Binder design against a CpXC domain-containing protein

The target was a CpXC domain-containing protein from the Terrabacteria group.

Target sequence: MGKLRLWVMCKSCGREFDTRMRLDRKSFERGTLAANYHLCPHCGQRLTYRKADYLIQEEQPKSTITPPE

Starting minibinder sequence: SDEEQIEEVKEAFKELRKGMSEEDIRELDEIEREFLRILRRALKEGKNINVLVIKDDGAAFLMITVDGEPTERKVKLKN

Folding the sequences together gives this model.
């Protein structure tokens, strides 16, 4: 089952973080996301995000992309 | 703002009601009330929030996540 891992780029500090949401592709594509209020683990800012702000990573045991430092 | 987040949730639920039966709408209204209670508390506490509303083939799926803890609800559409 191809689950999507949803990341965002923090609007305050600019670092990427995993929102820990796991959705299948159909759910993400068809769903309405509302009140998406996430705490950045890097800077501690809680900000709102929109569906277009999410960075989508397909969950795979292989070919995991390592975030740059 | 907090009010904008509350309105986004209400609007998402409003869209779900289109084409639903009155029985399904009553069930959805209960879920919306519960989610809005959770949302309002989480906003006051400044917690991490996400609300997902999905209308799929024959069902509506609803999830509110607060600091990584999800509450999921489902309405089977009877039409």
């Amino acid at each position: 089952m191809g689950k999507l891992r949803l990341w965002v780029m923090c609007k305050s500090c600019g670092r990427e973080f995993d929102t820990r949401m796991r959705l299948d592709r159909k759910s993400f594509e068809r769903g309405t996301l509302a009140a998406n209020y996430h705490l950045c683990p890097h800077c501690g800012q809680r900000l709102t995000y929109r569906k277009a702000d999410y960075l989508i990573q397909e969950e795979q045991p292989k070919s995991t992309i390592t975030p740059p430092e | 703002s907090d009010e904008e987040q509350i309105e986004e949730v209400k609007e998402a639920f409003k869209e779900l009601r289109k084409g639903m039966s009155e029985e399904d709408i009553r069930e959805l209204d209960e879920i919306e009330r519960e989610f809005l209670r959770i949302l309002r508390r989480a906003l006051k506490e400044g917690k991490n929030i996400n609300v997902l509303v999905i209308k799929d083939d024959g069902a509506a799926f609803l999830m509110i996540t607060v600091d990584g803890e999800p509450t999921e609800r489902k309405v089977k559409l009877k039409n």

All structures and binding effects described here were predicted by a model, and none is an experimental finding.

1. The L52F mutant was predicted to bind the target about as well as the starting design. The edit put an aromatic ring in place of a leucine in the binder's first strand. Neither version could be placed on the target with confidence, so there were no reliable contacts to compare. The starting sequence remained the best design so far.

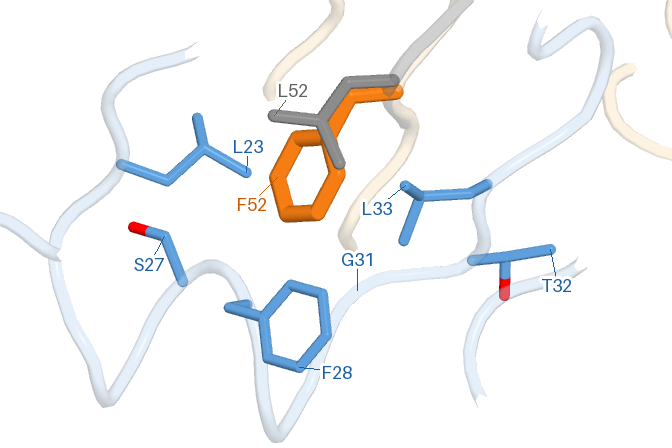
L52F near target Leu23, Phe28 and Leu33, with the old side chain in gray, the new one in orange and the target's residues in blue. Throughout, dashed lines are the polar contacts of just the one model drawn; some don't hold up in repeat predictions, and the text doesn't count them.

2. N48V, I54M and K78S came together, and predicted binding held about level. Unlike the starting design, this variant had contacts that could be described: binder Val48, in a loop, lay against target His38, and Met54, in the first strand, met target Ser27, Arg30 and Gly31. Ser78, near the binder's end, had no consistent partner. These contacts brought no clear advantage, and the edits were set aside.

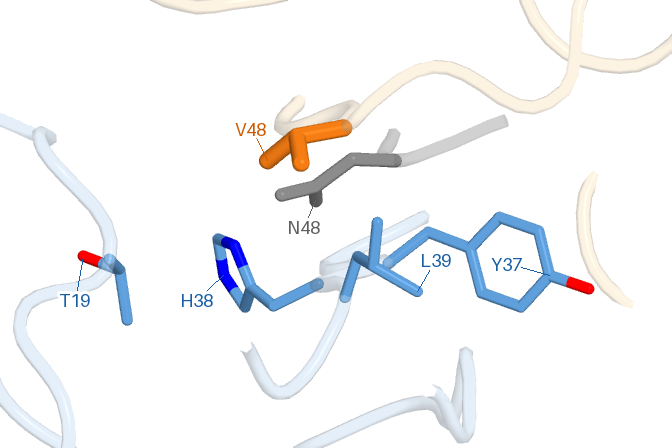
N48V with target Thr19, Tyr37, His38 and Leu39.

3. For G58N, the computed effect on binding was neutral. A flexible glycine in a binder loop became a polar asparagine, but the binder's position on the target was uncertain both before and after. The edit was not kept.

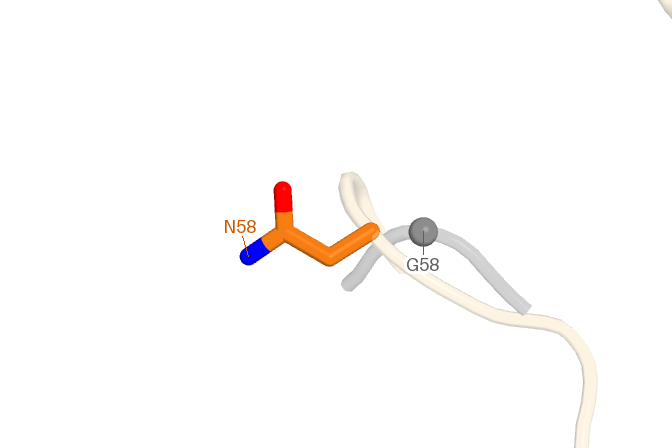
G58N, with no target residue near enough to be shown.

4. The E8Q mutant was expected to bind much as the best design so far did. It removed a negative charge from the binder's first helix while preserving the side chain's length. The model still found no reliable arrangement for the two proteins, and Glu8 stayed.

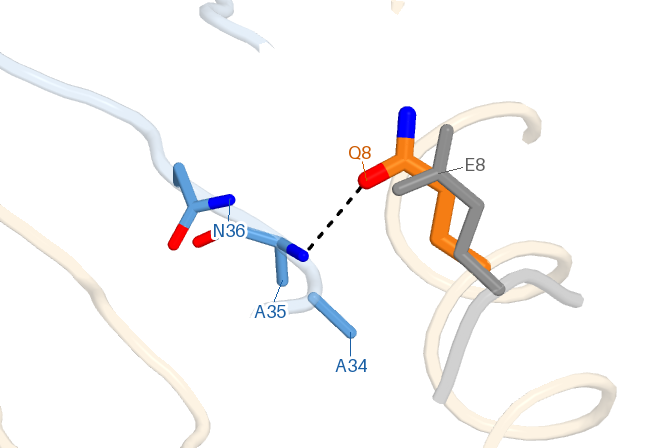
E8Q with target Ala34, Ala35 and Asn36.

5. With I49L, I54M and L62A combined, predicted binding improved. The previously unplaced binder now had a defined site. Its Leu49, in the first strand, rested against target Ala35 and Tyr37 and formed a backbone-to-backbone hydrogen bond with Tyr37, as paired strands do. Binder Met54 again met target Ser27, Arg30 and Gly31, while Ala62, in the second strand, made no lasting contact. I54M had brought no clear gain with different partners in step 2, and no single edit could be credited here. All three were carried forward.

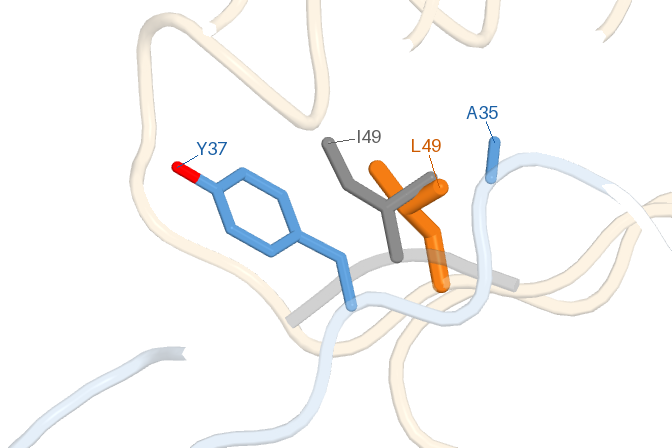
I49L with target Ala35 and Tyr37.

6. For N48V on its own, the computed effect was favorable. Binder Asn48 had touched target His38 and hydrogen-bonded to the backbone of Leu39. Valine gave up that bond but fitted against Tyr37, His38 and Leu39 together, and binder Asp2 gained a hydrogen bond to target Tyr37. A compact nonpolar side chain probably suited this run of rings and leucine better than an amide did. The same edit had been part of a neutral set in step 2, so its value may have depended on the rest of the binder. Val48 joined the best design so far.

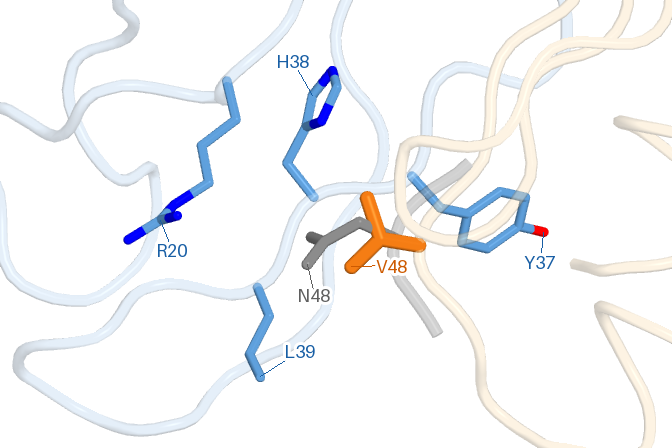
N48V with target Arg20, Tyr37, His38 and Leu39.

7. The S1N mutant was predicted to bind less avidly than the best design so far. Ser1, at the binder's N-terminus, had only grazed target Tyr37, and asparagine made no regular contact at all. Elsewhere, binder Asp2 and Gln5 lost their contacts with Tyr37, and binder Lys47 lost a backbone hydrogen bond to target Arg46. The edit may have shifted the start of the first helix away from the tyrosine. Ser1 was retained.

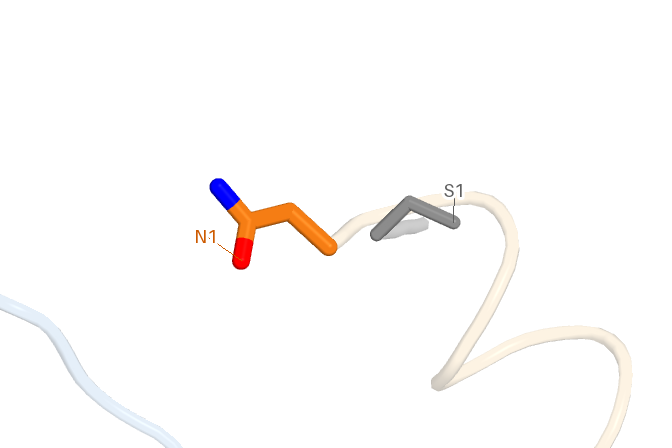
S1N, with no target residue within drawing range.

8. The edit in this step was D56N, and predicted binding worsened sharply. Asp56, in the binder's first strand, had formed a salt bridge with Lys26 on a target helix. Asparagine, similar in size but uncharged, merely brushed target Arg30. The binder's Asp2 also lost its bond to target Tyr37, and its Val48 lost contact with His38. With shape so nearly preserved, the likely cause was removal of a negative charge facing a basic patch. The aspartate stayed.

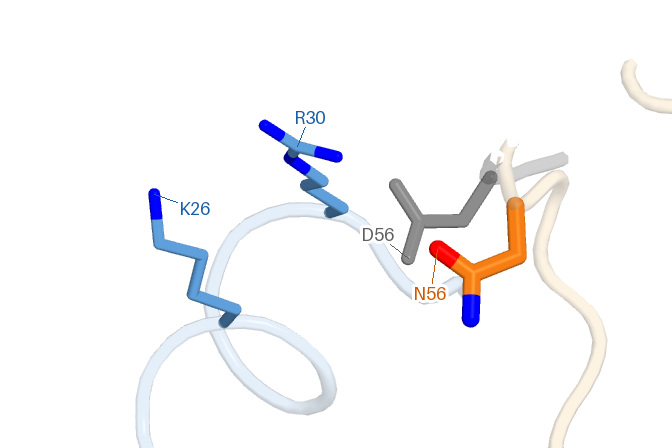
D56N with target Lys26 and Arg30.

9. For E8F, L43I and M54I together, the computed effect was strongly unfavorable. In the binder, Glu8 of the first helix had hydrogen-bonded to the backbone of target Ala35, Leu43 of the second helix had leaned on Tyr37, and Met54 had covered Ser27 and Gly31. The variant could no longer be positioned reliably. Phenylalanine cannot make the glutamate's bond, and isoleucine branches closer to the backbone than leucine or methionine, so any of the three might have spoiled the fit. None was kept.

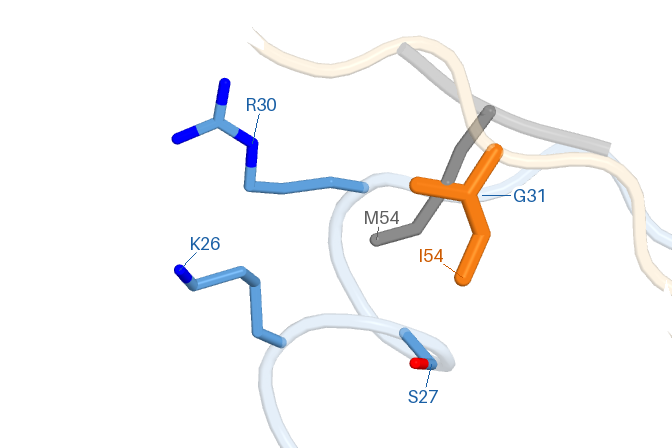
M54I with target Lys26, Ser27, Arg30 and Gly31, the variant overlaid on the earlier design's pose.

10. The E72T mutant was expected to bind far more avidly than the best design so far. Position 72 lay in the binder's third strand, and neither glutamate nor threonine kept up any contact with the target. The only noted change was that binder Leu49 no longer touched target Ala35, which did not explain the gain. Threonine generally favors strands and may have steadied the binder's sheet, though this was only an inference. The edit was carried forward.

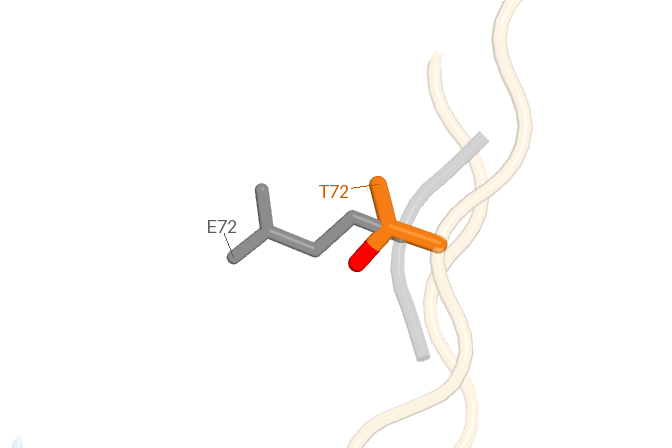
E72T, with no target residue close enough to appear.

11. Next came K78S alone, and predicted binding improved. Both lysine and serine, in the binder's terminal loop, lacked a stable partner on the target, so the contacts offered no explanation. Like N48V, this edit had belonged to the neutral combination in step 2 and helped when made singly on a later design. Ser78 became part of the best design so far.

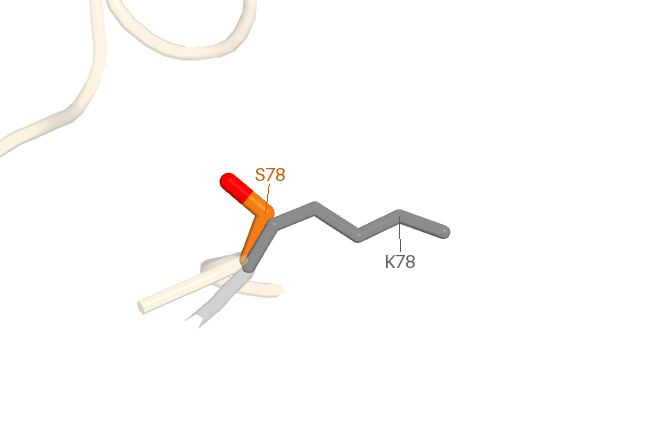
K78S, with no target residue near enough to be drawn.

12. For N50D, the computed effect was markedly unfavorable. Asn50, in the binder's first strand, had nestled against target Met21 and Asn36. With aspartate, the binder sat differently on the target, and the new residue touched His38 and hydrogen-bonded to both His38 and the backbone of Leu39. Those bonds belonged to a different arrangement and did not make up for leaving the old one. A charge may have been poorly tolerated beside the nonpolar Met21. Asn50 was retained.

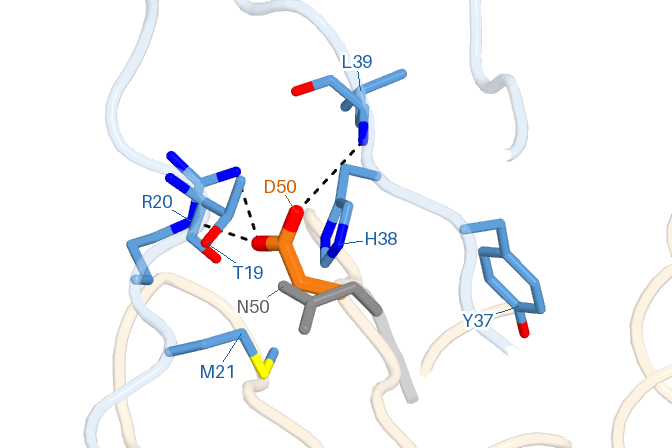
N50D with target Met21, Tyr37, His38 and Leu39, the old binder overlaid on the new pose.

13. The Q5F mutant was predicted to bind far less avidly than the best design so far. Gln5, in the binder's first helix, had fitted against target Ala35, Tyr37 and Thr48. With phenylalanine there, the model could not settle on a placement. A rigid ring may have been too bulky for a space that suited a slender, flexible polar side chain. The edit was dropped.

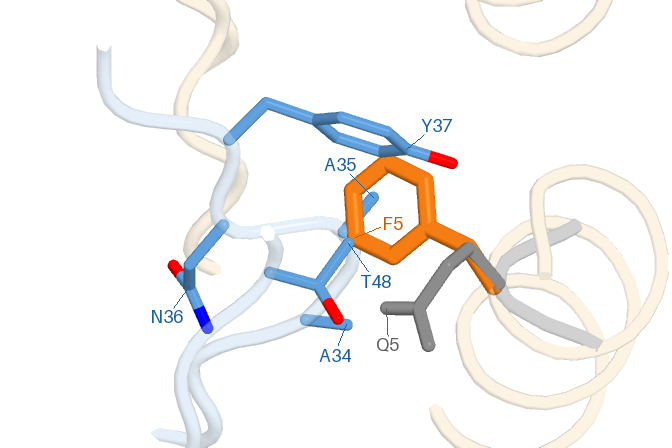
Q5F with target Ala35, Tyr37 and Thr48 among others, the variant superimposed on the earlier design's pose.

14. With G46A, predicted binding fell steeply. This binder loop position kept its backbone hydrogen bond to target Arg46. Binder Glu8 gained a bond to the backbone of target Ala35 and Val51 gained contact with Ala34, while Asp2 lost its bond to Tyr37. These mixed changes did not account well for so large a drop. The loop may have needed a backbone shape that glycine adopts more easily than alanine, and Gly46 stayed.

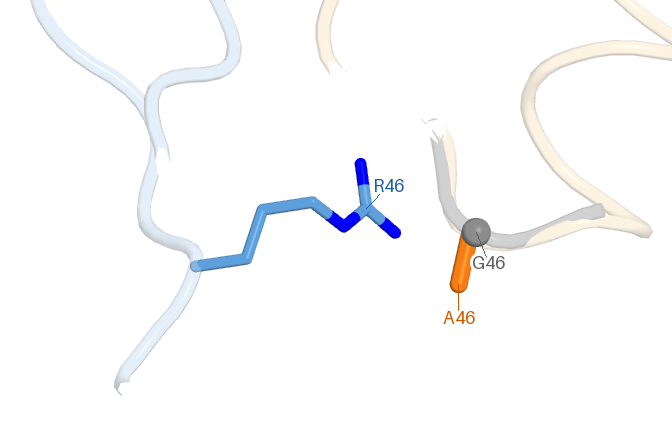
G46A with target Arg46.

15. For V51F, the computed effect was heavily unfavorable. Val51, in the binder's first strand, had made a backbone-to-backbone hydrogen bond with target Ala34, and the phenylalanine variant had no dependable position on the target. Although the bond did not involve the side chain, a large ring could have kept the strands from approaching closely or disturbed the binder's own packing. The edit was rejected.

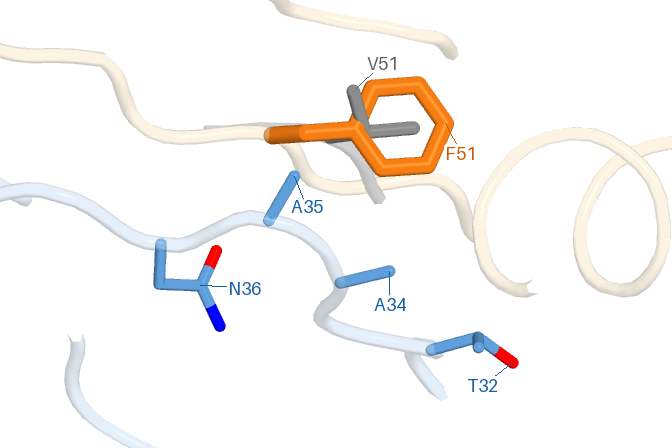
V51F with target Thr32, Ala34, Ala35 and Asn36.

16. The V51L mutant was expected to bind much less avidly than the best design so far. Here too, a design whose Val51 paired with target Ala34 gave way to one that could not be placed reliably. Leucine is only one carbon larger than valine but, like phenylalanine, lacks its branch next to the backbone. The two results suggested a need for valine's small size, its strand-favoring shape, or both. Val51 remained.

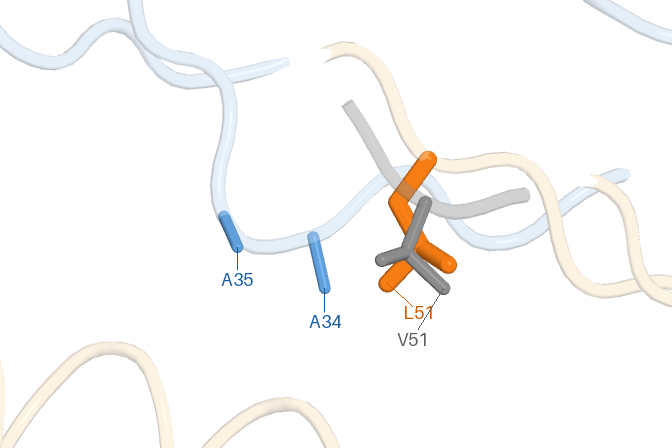
V51L with target Ala34 and Ala35, the variant overlaid on the earlier design's pose.

17. V9T, L49T and N50A were made together, and predicted binding worsened greatly. Binder Val9, in the first helix, had lightly touched target Ala34 and Ala35. Leu49 had both paired with the backbone of target Tyr37 and rested against that residue, and Asn50 had met Met21 and Asn36. The variant's position was too uncertain to assign new contacts. Two nonpolar side chains had become polar and an amide had been cut back to a methyl group, but the loss could not be traced to any one change. All three edits were discarded.

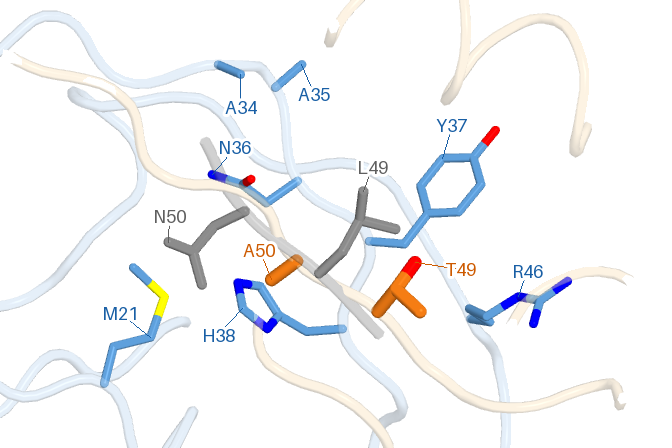
L49T and N50A with target Met21, Asn36, Tyr37 and neighboring residues.

The best design overall was the one reached in step 11, carrying N48V, I49L, I54M, L62A, E72T and K78S. It was predicted to bind far better than the starting design, with a confidently modelled interface.

Final sequence: SDEEQIEEVKEAFKELRKGMSEEDIRELDEIEREFLRILRRALKEGKVLNVLVMKDDGAAFAMITVDGEPTTRKVKLSN

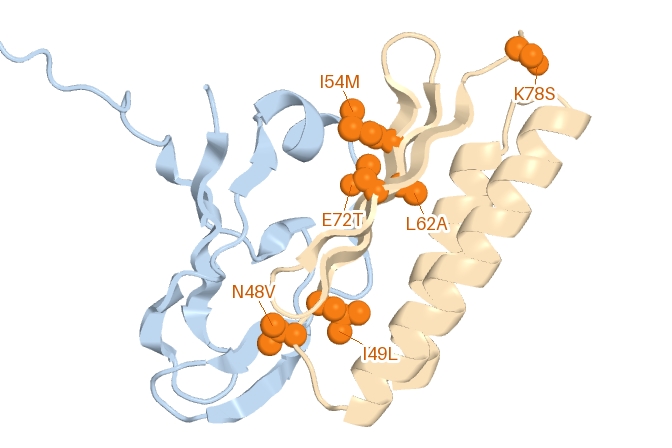
The whole final complex, with the target in pale blue, the binder in pale orange and the side chains that differ from the start as orange spheres.

The predictions favored a binder that laid its first strand along target residues 32 to 37. Binder Leu49, Val51 and Val53 formed backbone hydrogen bonds with target Tyr37, Ala34 and Thr32, respectively. Along that strand, the favored side chains were leucine at 49 against Tyr37, a neutral amide at 50 against Met21 and Asn36, and a small branched valine at 51. Binder Leu52 covered target Gly31 and Leu33 and Met54 met Ser27, though neither was shown individually to be the best choice.

At one end of the strand, the model favored a negative charge at binder position 56, where aspartate formed salt bridges with target Lys26 and Arg30. At the other, it favored a compact nonpolar residue at 48 against target Tyr37, His38 and Leu39, and glycine at 46, whose backbone joined that of Lys47 in bonding to target Arg46. Target Tyr37 was also met by binder Asp2, Gln5 and Leu43, while Ala12 in the first helix rested on target Thr32. Away from the interface, Thr72 and Ser78 were preferred for reasons the contacts did not reveal.

The predictions argued against neutralizing the binder's Asp56, putting a negative charge at 50, enlarging Gly46 or Val51, placing an aromatic ring at 5, and replacing Ser1 with asparagine.